User: The target is an acetone carboxylase from Actinomycetes, possibly a single domain: MTELICSAKGCRSAADWALRWNNPRLHTPDRRKTWLACDSHRQHLEHFLGARSFLRETIPVADLTADD
The starting nanobody is: QVQLVETGGGLVQAGGSLRLSCAASGRSISDYIMAWFRQAPGTEREFVALISIYRRTVYADSVKGRFVISRDNDKNMAYLQMNSLKSEDTAIYYCGALDDDKDYEAEDPHEYAYWGQGTQVTVSS

Structure prediction before any mutation:
Amino acid sequence: MTELICSAKGCRSAADWALRWNNPRLHTPDRRKTWLACDSHRQHLEHFLGARSFLRETIPVADLTADD
Amino acid sequence: QVQLVETGGGLVQAGGSLRLSCAASGRSISDYIMAWFRQAPGTEREFVALISIYRRTVYADSVKGRFVISRDNDKNMAYLQMNSLKSEDTAIYYCGALDDDKDYEAEDPHEYAYWGQGTQVTVSS
């Protein structure tokens, strides 16, 4: 049972959210990368990805599949 | 843990061509974004081109249509074919390798952990 830890630099909190993203210049269109976010860092990480138009969806970590 | 060595630089007349090579050792480049940057005296290191692990390419506007980046993962090599060279292309050219988990900022030289020593390209008019 692997604990999902927030992706923000230096954060050790359990993640509640999965931010699914794609860099269209570097990735194939169907590729999804996943950053994990605790509640404290969710909006910061969403803003970073959104400012670059990389963010595709934010879902609860419970909804992650083997594709992540 | 990846070592990079550039070759192929030199003196060339404007309008000419050069092909730069980047030989990697220590680890396979198949897991790395490979890129070329360049630096003229008194300037910051400037992004030139990159090629992702999916072989998608990105070019700086100043070189688009003239330069072609490629990779050969079996030979652990990356290449930069430079055509229609101009005097403003004169610089030291550096090969860089970027961990794929930094693919959100691949044009930022500060995210690159591995660099070659550089190879001088001089374009005379």
How does it sit?

Expert: Numbering sequentially along each chain, the binder's CDR2 meets the target loop around Leu26 and His27. In CDR3, Tyr104 rests against target Trp21, Trp35 and Phe48, while Asp100, Asp103, Glu105 and Glu107 pair with basic target residues. All structures and binding outcomes here are computed, not measured.

User: What does S52R/Y59R do in CDR2?

Expert: Predicted affinity falls. Binder Ser52 touches target Leu26 and hydrogen-bonds to its backbone, while Tyr59 grazes target Arg25. The mutant has no reliable pose; added bulk and positive charge may suit this basic loop poorly.

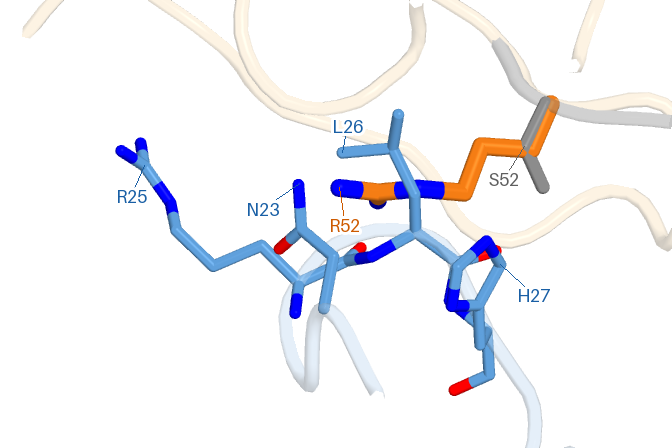
S52R, overlaid on the earlier pose, near target Arg25, Leu26 and His27 (old side chain gray, new orange, target blue). These views use one predicted model apiece and draw its polar contacts as dashes; the text follows the consensus of the predictions, so the two can differ.

User: And Y104N/E107G in CDR3?

Expert: Predicted affinity falls sharply, and the placement becomes uncertain. The binder gives up both the ring lying against the target's aromatic patch and the acid paired with target Arg25. Either loss could be responsible.

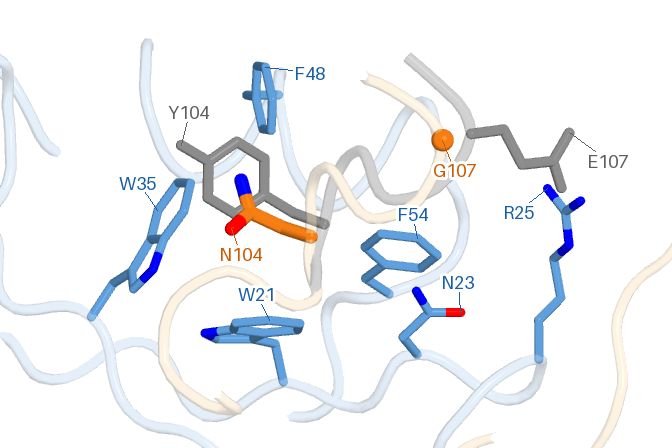
Y104N/E107G with target Trp21, Arg25, Trp35 and Phe48.

User: What about Y54R/R56I?

Expert: Predicted affinity rises, making this the baseline. Binder Arg54 loses tyrosine's contacts with target His27 and Thr28 and its hydrogen bond to Arg31, but lies against Arg31 despite their like charges. Ile56 gives up arginine's backbone hydrogen bonds yet keeps contact with target Leu26 and His27. Elsewhere, binder Val58 reaches Leu26 and Asp100 gains a salt bridge to Arg31. These gains may outweigh the losses, though neither mutation can be credited alone.

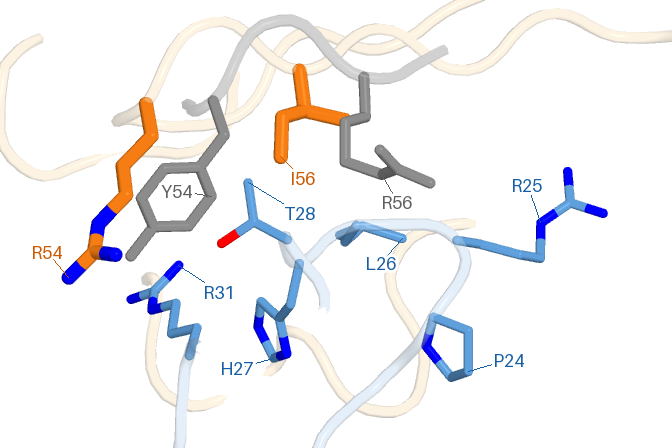
Y54R/R56I with target Leu26, His27, Thr28 and Arg31.

User: How does D103Y/E105W fare?

Expert: There is a steep fall in predicted affinity, with no dependable pose. In the baseline, binder Asp103 hydrogen-bonds to target His27, and through its backbone to Asn23, and pairs with Lys33. Glu105 pairs with target Arg52. Bulky, neutral rings cannot supply those salt bridges.

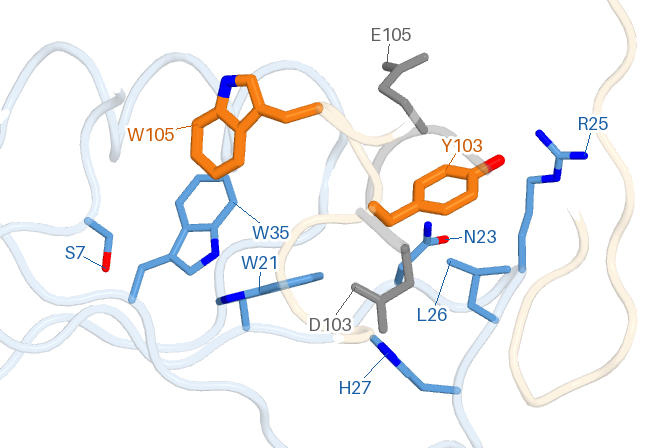
D103Y/E105W with target Trp21, Asn23 and His27.

User: And R54D/K102F?

Expert: Predicted affinity falls a long way. Binder Asp54 forms a salt bridge with target Arg31, but Val58 loses contact with target Leu26. Neither lysine nor phenylalanine at binder position 102 touches the target consistently, so the contacts hardly explain so large a drop.

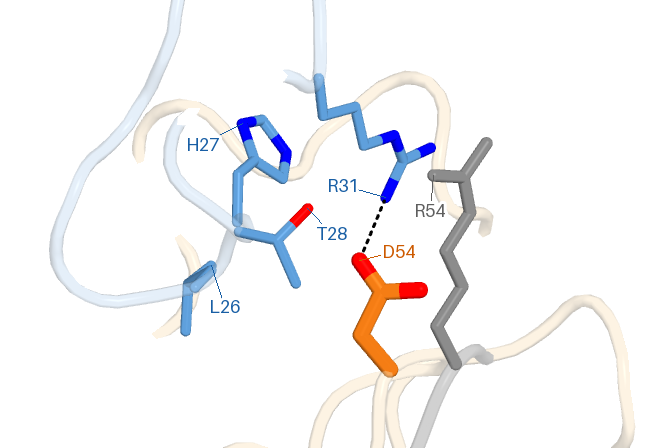
R54D with target His27, Thr28 and Arg31.

User: What happens with D103N/Y104M?

Expert: Predicted affinity falls heavily, and no convincing pose emerges. Asparagine keeps the size of binder Asp103 but lacks its charge for target Lys33. Methionine is hydrophobic but lacks the flat ring of Tyr104, which in this baseline also touches target Phe54. Either difference may matter.

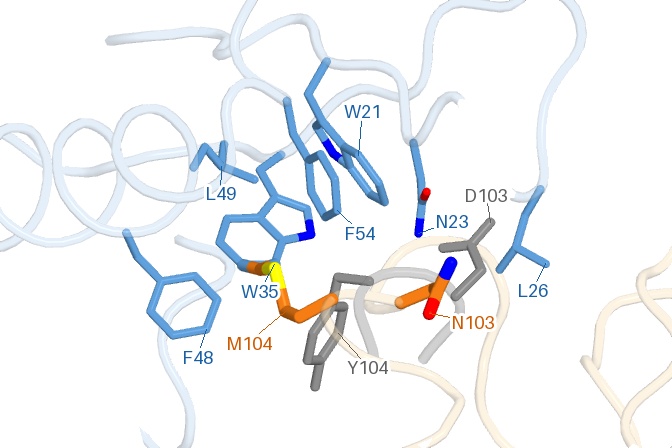
D103N/Y104M with target Trp21, Asn23, Trp35 and Phe48.

User: What about L50G/Y104V?

Expert: The fall in predicted affinity is large, and the binder cannot be placed reliably. Glycine removes the CDR2 side chain touching target Leu26, and valine is probably too short to span the aromatic patch as Tyr104 does.

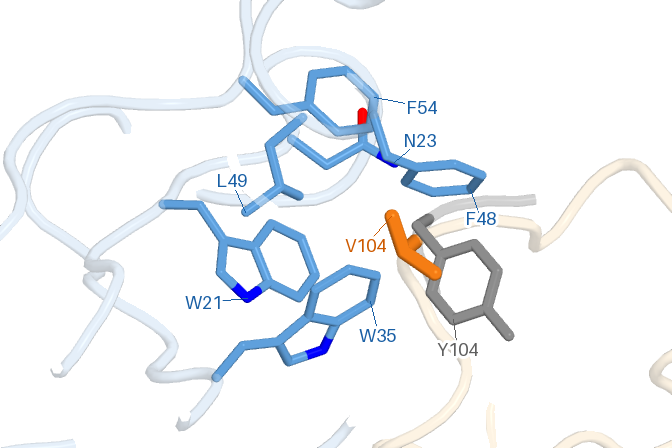
Y104V with target Trp21, Trp35, Phe48 and Phe54.

User: And V58F/Y104F?

Expert: Predicted affinity falls sharply. Binder Phe104 keeps target Trp21, Trp35 and Phe48 but loses Phe54. Binder Phe58 keeps target Arg25 but loses Leu26, while Ile56 gains target Thr28. The missing hydroxyl at 104 or the extra bulk at 58 could be to blame.

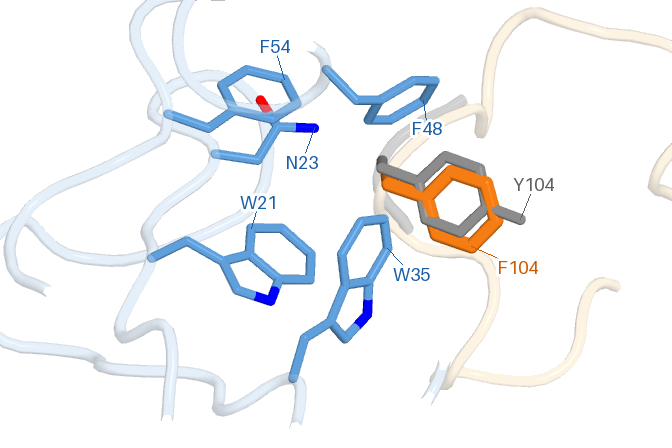
Y104F with target Trp21, Trp35, Phe48 and Phe54.

User: What does V58Q/E107W do?

Expert: It makes predicted affinity fall. Binder Gln58 trades valine's packing against target Arg25 and Leu26 for a hydrogen bond to the Arg25 backbone. Trp107 lies against both residues but forfeits glutamate's salt bridge. The new contacts apparently fail to repay the old.

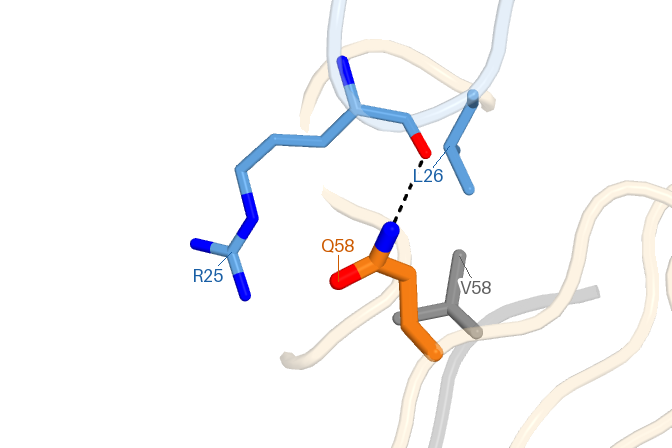
V58Q with target Arg25 and Leu26.

User: How about I53T/E105G?

Expert: Predicted affinity rises, and both mutations enter the baseline. Binder Ile53 only brushes target Arg31, and Glu105 pairs with target Arg52; neither replacement makes a lasting contact. That salt bridge appears dispensable, but the contacts do not explain the gain.

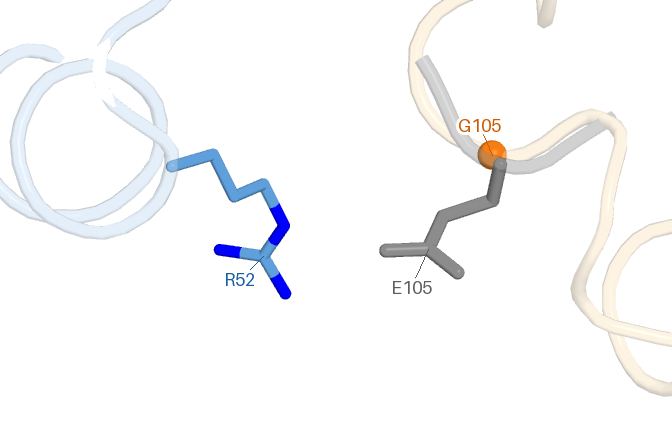
E105G with target Arg52.

User: And R54Y/I56D?

Expert: This brings a large fall in predicted affinity. Binder Tyr54 only skims target Arg31, and Asp56 scarcely meets Leu26, where isoleucine covers both Leu26 and His27. Binder Val58 also loses Leu26, and Tyr104 loses target Phe54. An acid beside Leu26 may loosen the fit, though the mutations' effects cannot be separated.

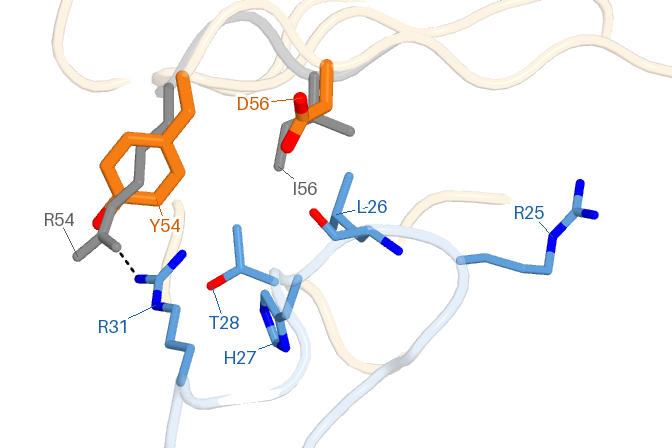
R54Y/I56D with target Leu26, His27 and Arg31.

User: What does D103T do?

Expert: Predicted affinity falls steeply, leaving no trustworthy pose. This isolates binder Asp103, whose carboxylate can engage target His27 and Lys33 together. Neutral, branched threonine probably cannot reproduce that arrangement.

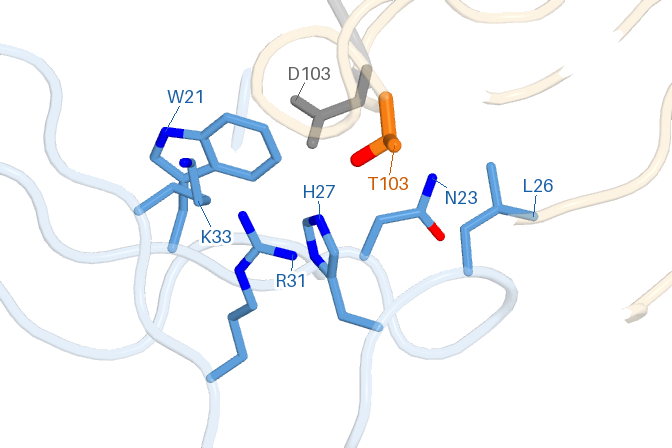
D103T with target Asn23, His27 and Lys33.

User: And L50V?

Expert: Predicted affinity rises, so Val50 joins the baseline. It touches target Leu26 more lightly than leucine, while binder Ser52 gains packing against Leu26. Binder Asp103 loses packing with target Lys33 but keeps the salt bridge. The shorter side chain may let CDR2 settle better.

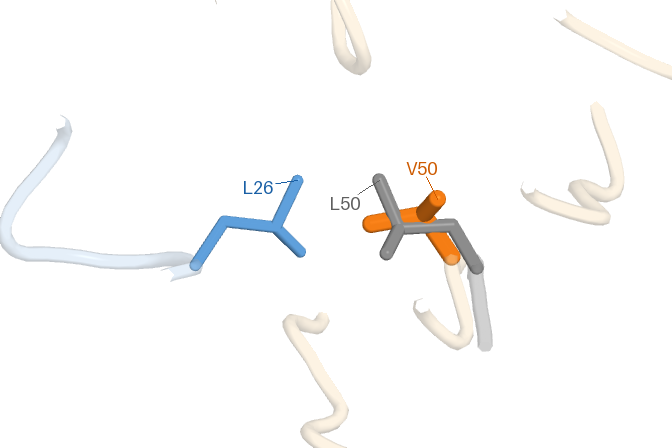
L50V with target Leu26.

User: What about A106R in CDR3?

Expert: Predicted affinity falls markedly, and the pose becomes uncertain. Binder Ala106 just grazes target Leu26. A long, positive side chain might crowd that loop or repel target Arg25.

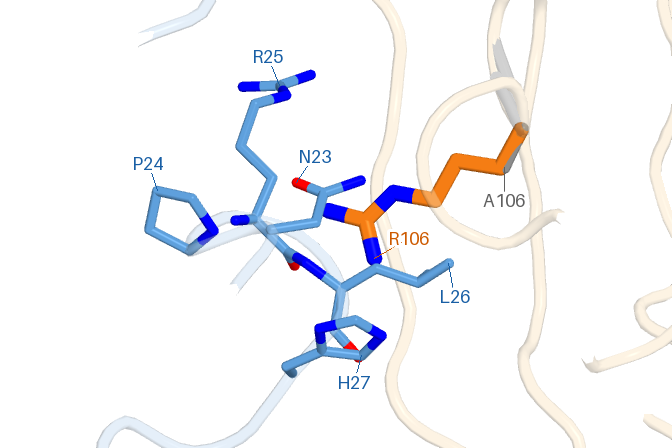
A106R, overlaid on the earlier pose, near target Asn23, Arg25 and Leu26.

User: How does Y59D/E107Y fare?

Expert: The result is a sharp fall in predicted affinity. Binder Asp59 replaces a glancing contact with a hydrogen bond from its backbone to target Arg25. Tyr107 touches and hydrogen-bonds to target Asn23, but the Arg25 salt bridge is gone. That loss is a plausible cause, though not isolated.

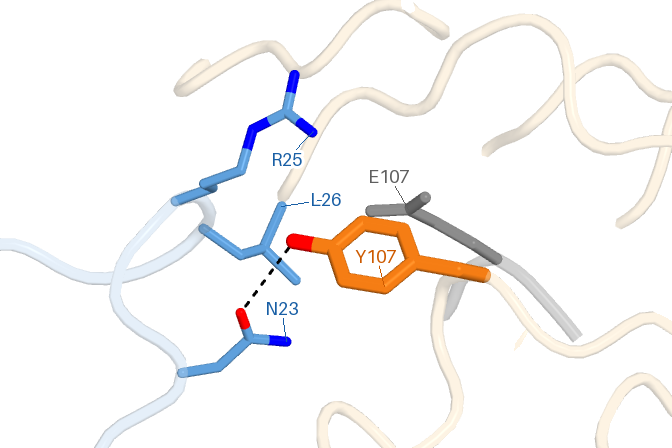
E107Y with target Asn23 and Arg25.

User: And R54D by itself?

Expert: Predicted affinity falls, even though binder Asp54 replaces a like-charge encounter with a salt bridge to target Arg31. Arginine's packing against Arg31 may be worth more, perhaps because binder Asp100 already offers Arg31 a negative partner.

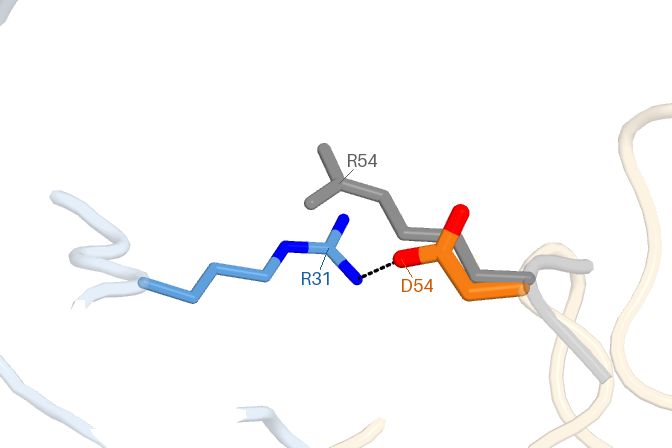
R54D with target Arg31.

User: Which design is best overall?

Expert: The one carrying L50V/I53T/Y54R/R56I/E105G, with a confidently modelled interface and predicted affinity far above the start: QVQLVETGGGLVQAGGSLRLSCAASGRSISDYIMAWFRQAPGTEREFVAVISTRRITVYADSVKGRFVISRDNDKNMAYLQMNSLKSEDTAIYYCGALDDDKDYGAEDPHEYAYWGQGTQVTVSS

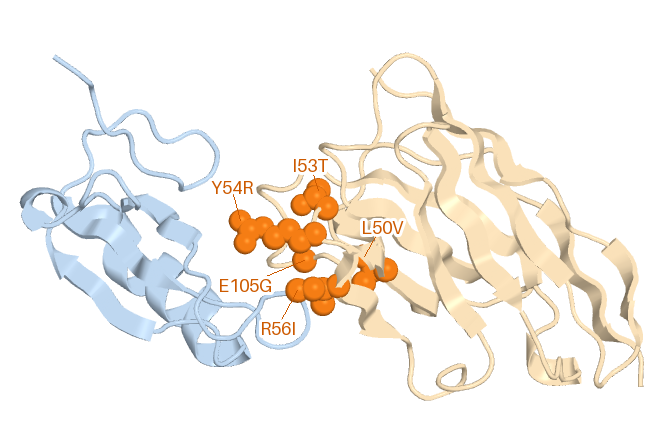
The final complex, with the target pale blue, the binder pale orange and side chains differing from the start as orange spheres.

User: What does this target want from a binder?

Expert: The predictions favor acids facing its basic residues: binder Asp103 at target His27 and Lys33, Asp100 at Arg31 and Lys33, and Glu107 at Arg25. They also favor binder Tyr104 against target Trp21, Trp35, Phe48 and Phe54. Asp103 has the clearest support, since Tyr104 and Glu107 change only alongside other mutations and Asp100 is never varied.

Around target Leu26, they favor compact, uncharged binder side chains: Val50, Ser52, Ile56 and Val58. At binder position 54, arginine is preferred to aspartate, and Thr53 and Gly105 are favored as a pair.

They argue against removing the charge at 103, replacing Tyr104, placing arginine at binder positions 52 or 106, and assuming that every added salt bridge helps.